# Minibinder variants against an Smr domain-containing protein

The target is an Smr domain-containing protein from Oscillospiraceae.

Target sequence: MKAITRELNLELGRPTADEALRRLEAELEAARHMNTPLLKLIHGYGSSGKGGRIRTASRKYLLAQQEKGRIAAVVPGERFTIFDETTRRALQQYPHLRQDRDLERENMGVTFVFMRRF

Starting binder: RERLTPGEREREREREYERRLKELPRILKAYERKTKKKLREKGLKVDEKKIERQMEKWAKIYIFLFFPDLN

Co-folded model of the target and the binder:
Amino acid sequence: MKAITRELNLELGRPTADEALRRLEAELEAARHMNTPLLKLIHGYGSSGKGGRIRTASRKYLLAQQEKGRIAAVVPGERFTIFDETTRRALQQYPHLRQDRDLERENMGVTFVFMRRF
Amino acid sequence: RERLTPGEREREREREYERRLKELPRILKAYERKTKKKLREKGLKVDEKKIERQMEKWAKIYIFLFFPDLN
């Protein structure tokens, strides 16, 4: 099986930010154990509060995990462009991302998580 | 229903190729505008020829990433 993006909709079921974060924590633990190379998080960014809070909590948690060495890279959707060096490296390692609908769209409602160094 | 024949896959790749080529001028122009805006906000000179060469470089990188067989 070539590279597959694990897509995770953190807004599903209209959770609180804490509920979404607990789900993300569980999914990252699963990804580490299963050697899942790449996740795409759908968390929203809206002014509604819950969408923006899920993004904020998720990205804060992901950056902490990256600092601990548990995640290799985090690319916010707004930086998912060829002008970002991490994105360029990711597109070479995971060619299927070249067809991702959010590439070059600056979608603030998604975040890409790379579990392995490339 | 979800499976494409080899001929259908090739035509879909050609449509994606054309779409990526049509988007390239928009993507580069947006980045050029952001670059100039950042330079002006920092009080730095906007060197149009340097920016043009930079945009040509980005166009080649885009082609390399999305059309690797054109090397």

The structures here are all models, so read every effect on binding as a prediction, not a measurement.

## Helix 1 and the target's F83, E104 and R105

The first variant combines E23Q, I27Y and P68W. In the starting binder, E23 forms a salt bridge with target R105, I27 packs against target F83 and E104, and P68 grazes target R98. The combination is expected to hurt, so the start remains the working design. No reliable binding mode emerges, and the lost charge pair or either bulky ring could be responsible.

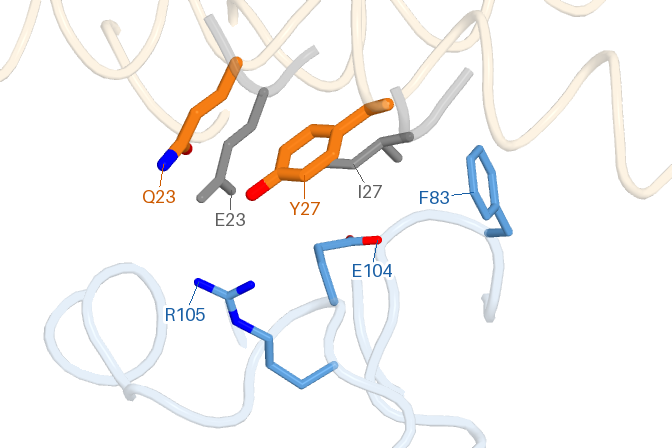
Binder mutations I27Y and E23Q by target F83, E104 and R105, with old side chains gray, new ones orange and target residues blue. These views use one predicted model apiece and draw its polar contacts as dashes; the description keeps to bonds found in a majority of the models.

Next come R26Q and Y31M. Binder R26 sits near the like-charged target R105, and Y31 rests on target F83. This is a poorer predicted binder, with no dependable placement on the target. Any relief of charge repulsion may be outweighed by losing the ring against F83.

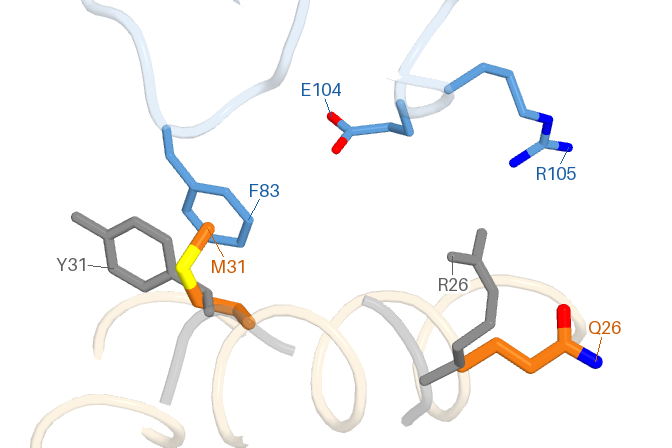
Y31M and R26Q near target F83, E104 and R105.

Y31V and P68E change the binder's ring on F83 and its loop proline beside R98. The pair is predicted to be damaging, and the model cannot dock it convincingly. Valine may be too short to cover F83, though the loop mutation could also contribute.

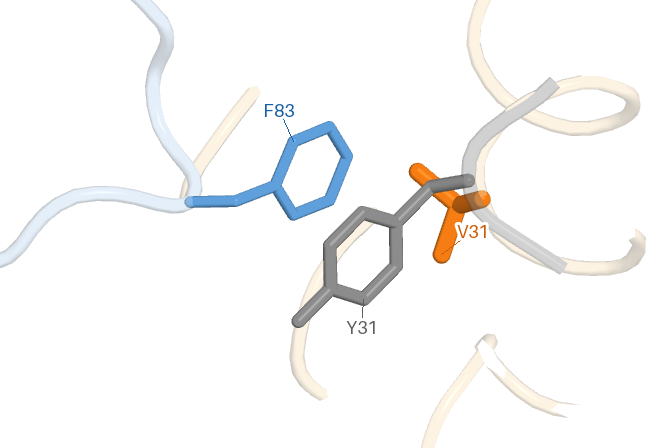
Y31V beside target F83, with the variant superimposed on the earlier design's pose.

## Helix 2 and the surface around target I82

F66W enlarges a binder side chain that nestles against target I82, R98 and L103. It is expected to hurt. The complex becomes uncertain, which suggests the larger indole does not fit this space.

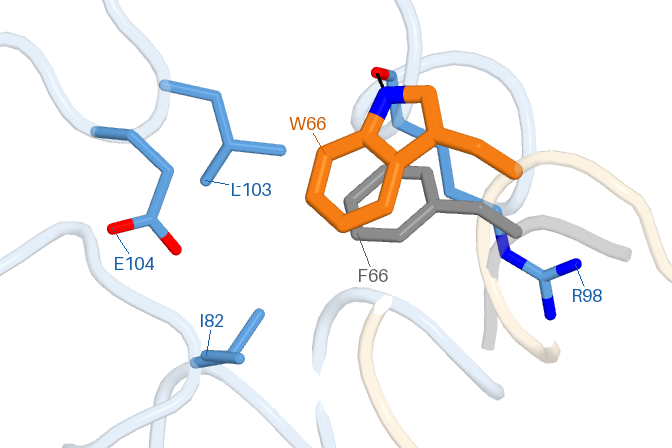
F66W among target I82, R98, L103 and E104.

Another variant pairs E23Q and I27L with L65Y. Binder E23 and I27 hold the R105 salt bridge and the F83/E104 contact, while L65 packs on target I82, L91 and Q92 and hydrogen-bonds through its backbone to R98. The result is a poorer predicted binder without a trustworthy pose. Tyrosine may crowd the leucine's site, but the helix 1 mutations are suspects too.

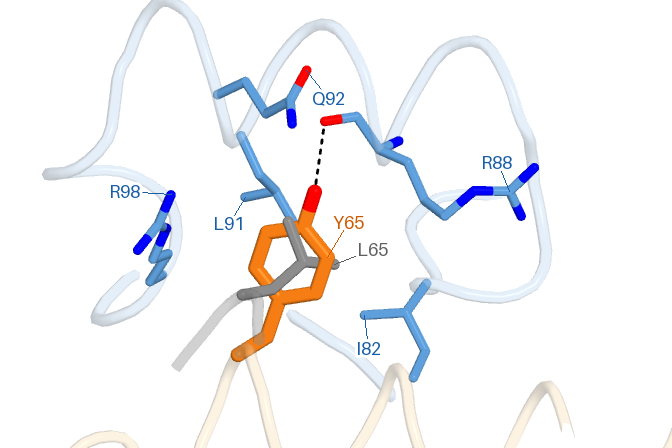
L65Y with target I82, R88, L91, Q92 and R98.

## The binder residues surrounding F83

Y31F removes just the hydroxyl from the binder ring lying on target F83. This is predicted to be advantageous, and F31 enters the working design. The ring still packs on F83, so the contacts alone don't explain the gain. Plausibly, a nonpolar patch prefers a ring with no polar group to desolvate.

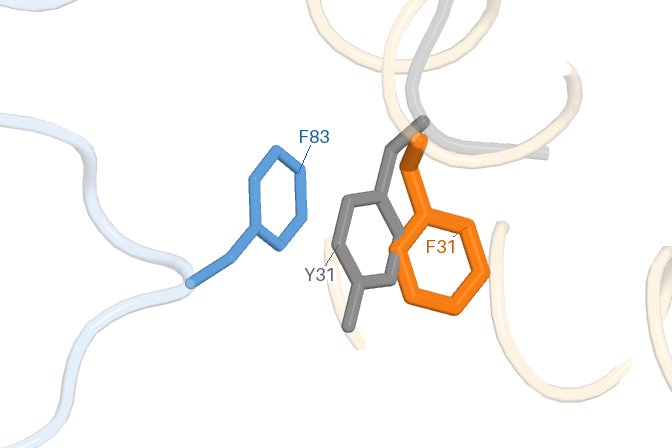
Y31F against target F83.

E16A, F31M and W58K come together. Binder E16 only brushes target Q99, F31 lies on F83, and W58 spans target I82, F83 and R88. The set is expected to hurt badly, and no credible complex forms. Both aromatic partners of F83 disappear, and a lysine near R88 could add repulsion.

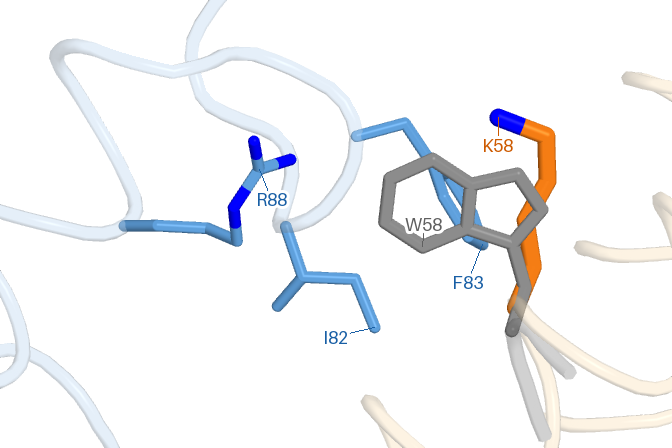
W58K by target I82, F83 and R88.

I27Y now appears alone, replacing the binder isoleucine against target F83 and E104. It is a much poorer predicted binder. With no reliable pose to inspect, the likeliest reading is that a compact aliphatic side chain fits here and a long phenolic one does not.

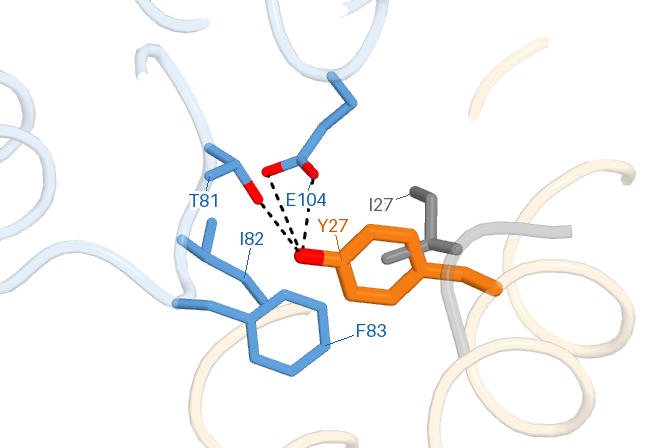
I27Y near target T81, I82, F83 and E104.

## The target's R98 to E106 stretch

The next mutations are E16D and R26I. Binder E16 lightly touches target Q99, and R26, though close to R105, hydrogen-bonds to the backbone of target E104 in the working design. Together they are predicted to be damaging. D16 gains a hydrogen bond to Q99, but I26 makes no lasting contact and binder W58 slips off I82. The arginine's backbone bond may be worth more than its repulsion costs.

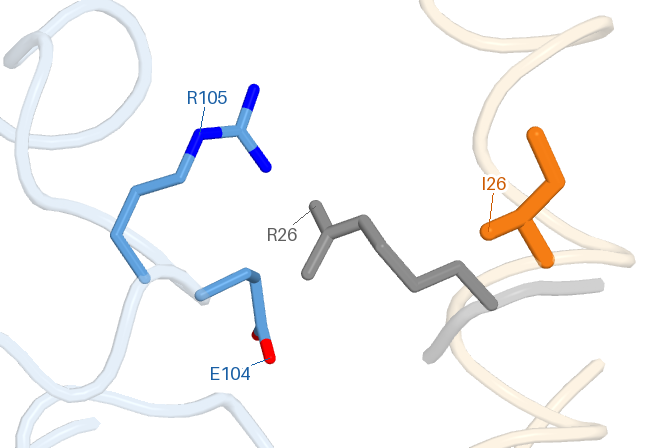
R26I beside target E104 and R105.

F66W returns, this time in the F31 background, where binder F66 packs on target R98 and L103. It is expected to hurt severely. Again the model finds no convincing arrangement, consistent with too much bulk at this position.

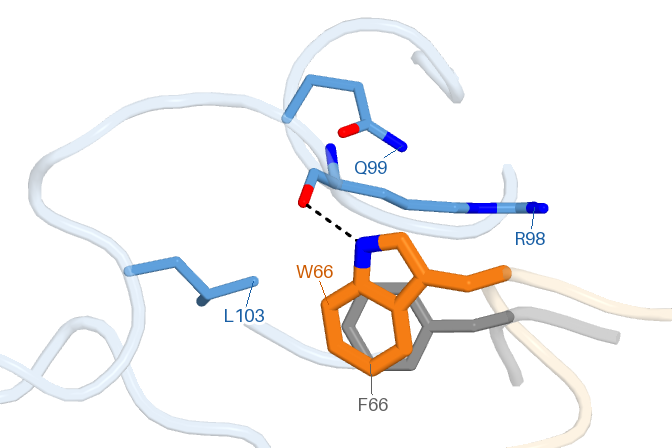
F66W near target R98, Q99 and L103.

K38R and F66M alter a binder lysine with no stable target contact and that same phenylalanine on R98 and L103. The variant is a far better predicted binder, and both mutations join the working design. M66 keeps those partners, binder L65 picks up target R88 and Q92, and P68 settles onto R98. A flexible methionine may let the end of helix 2 sit closer. R38 stays off the target, but it is never tested separately, so the credit belongs to the pair.

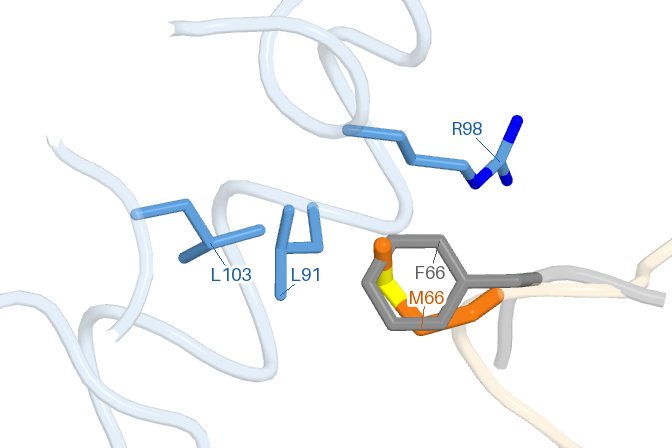
F66M with target L91, R98 and L103.

E18A, R20N and A30K all lie on binder helix 1. E18 and A30 make no consistent target contact, while R20 skims target R98 and Q99. The trio is expected to help and is carried forward. A18 remains clear of the target, N20 grazes R98, K30 just reaches target E104 and E106, and binder M66 gains L91. Removing positive charge near R98 and adding it near the glutamates may suit the surface, though such light contacts leave the cause open.

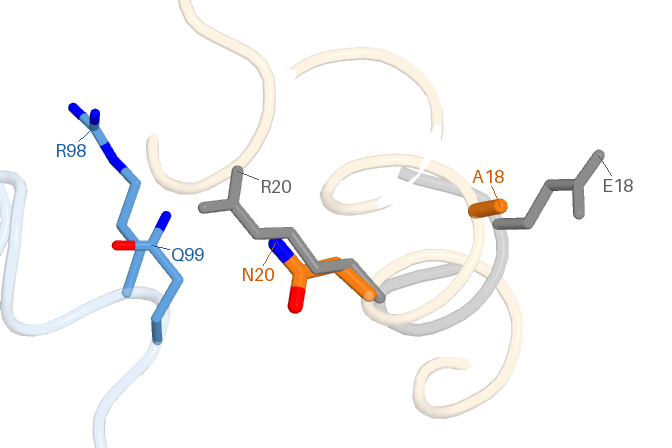
R20N and E18A, shown with target R98 and Q99.

The following variant carries R19L, N20E and M66N. Binder R19 and N20 make glancing contact with target Q99 and R98 respectively, and M66 packs on L91, R98 and L103. These mutations are predicted to be highly damaging, leaving no dependable pose. A short, polar asparagine between target leucines is a plausible cause, although it isn't isolated.

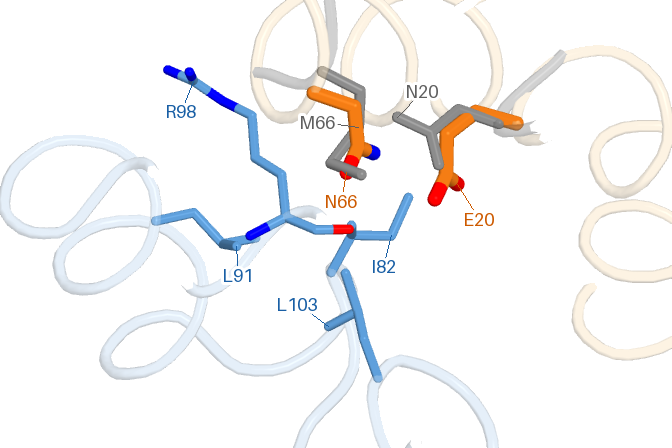
M66N and N20E by target I82, L91, R98 and L103, with the variant overlaid on the earlier design's pose.

E16R, Y62F and F64L touch both helices. Binder E16 now packs on target Q99 and hydrogen-bonds to it, Y62 lies on I82, and F64 brushes Q92. This is a much poorer predicted binder. R16 keeps the packing without the hydrogen bond, F62 stays on I82, and L64 loses touch with the target. Binder K30 gains a salt bridge to E106, but R26 loses its E104 bond, W58 loses I82 and M66 loses L91. The interface seems to shift broadly, perhaps partly because R16 brings positive charge toward target R98.

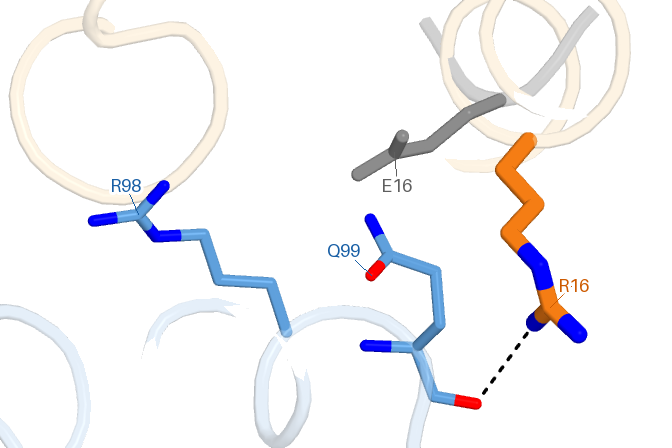
E16R near target R98 and Q99.

## Outlying positions and the F83 contact

L44K changes a binder loop residue with no persistent target contact. It is predicted to be tolerated, with essentially no change, and the working design keeps L44. The lysine doesn't engage the target either, which probably explains the indifference.

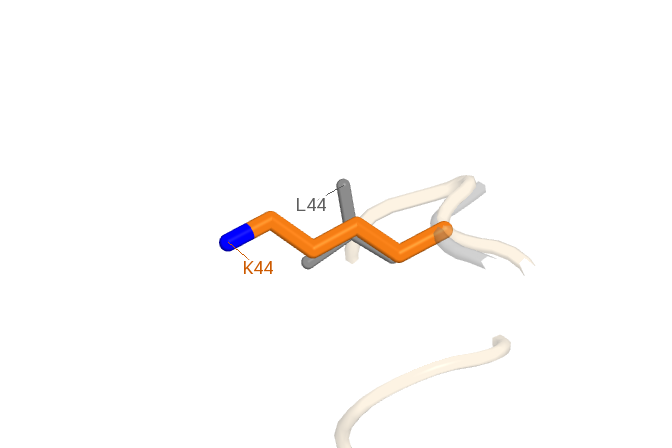
L44K, with no target residue near enough to draw.

K49E and M55K affect binder helix 2 positions that also lack regular contact with the target. Predicted binding stays about level, and neither is adopted. The new side chains remain outside the interface, where their charges apparently matter little.

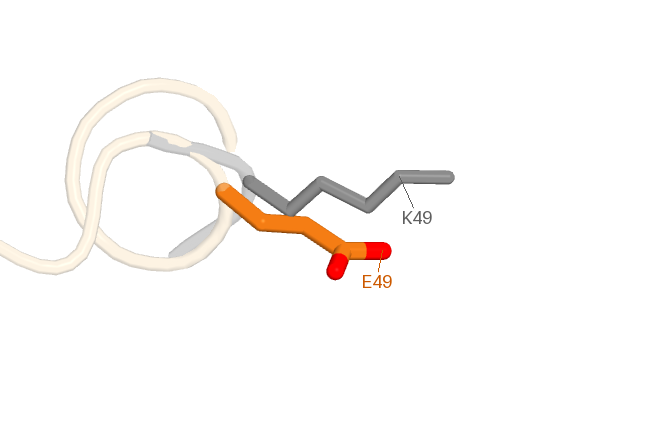
K49E, with no target residue close enough to show.

F31M, by itself, swaps the binder ring on target F83 for a flexible chain. It is expected to hurt. M31 still packs on F83, but binder W58 loses R88 and M66 loses L91. A flat, rigid ring may hold the neighboring contacts in register better than methionine can.

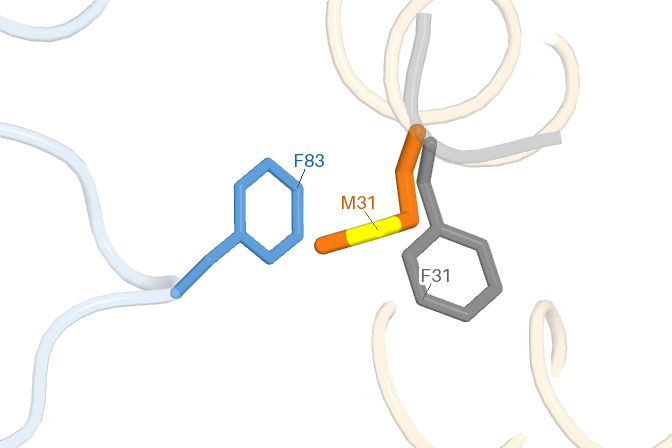
F31M against target F83.

## The whole interface

The best design overall carries E18A, R20N, A30K, Y31F, K38R and F66M. It is a far better predicted binder than the start, with a confidently modeled interface.

Final binder: RERLTPGEREREREREYARNLKELPRILKKFERKTKKRLREKGLKVDEKKIERQMEKWAKIYIFLMFPDLN

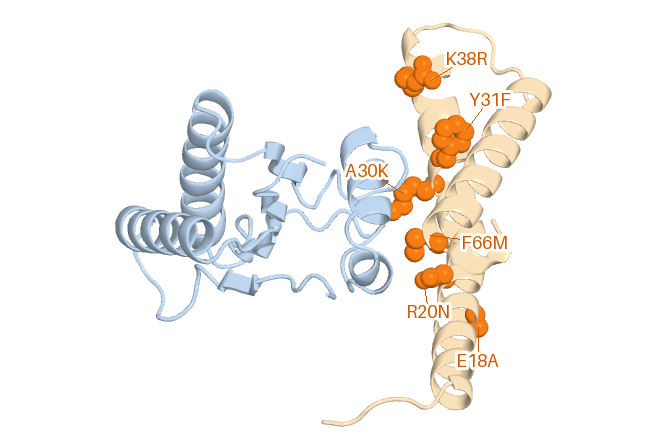
The final complex, with the target pale blue, the binder pale orange and side chains that differ from the start as orange spheres.

The predictions favor a nonpolar center over target I82 and F83, built from binder I27, F31, W58 and Y62. Position 31 does best with phenylalanine, ahead of both tyrosine and methionine, while position 27 prefers compact isoleucine to tyrosine. Next to this, binder L65 covers target I82, R88 and Q92, M66 fits against L91, R98 and L103, and P68 rests on R98. Position 66 appears to want a flexible hydrophobe of moderate size.

Around the rim, the favored design keeps binder E23 paired with target R105, K34 with E106, R26 bonded to the E104 backbone and E16 to Q99. The evidence for these, as for W58, Y62, L65 and P68, comes from modeled contacts or combined mutations, so their individual worth is less certain.

The models argue most clearly against tyrosine at 27, tryptophan at 66 and giving up the ring at 31. Lysine at 58, asparagine at 66 and arginine at 16 each appear only in combinations predicted to be very damaging, so they merit caution. Binder positions 44, 49 and 55 accept the charged residues tried, with no predicted gain.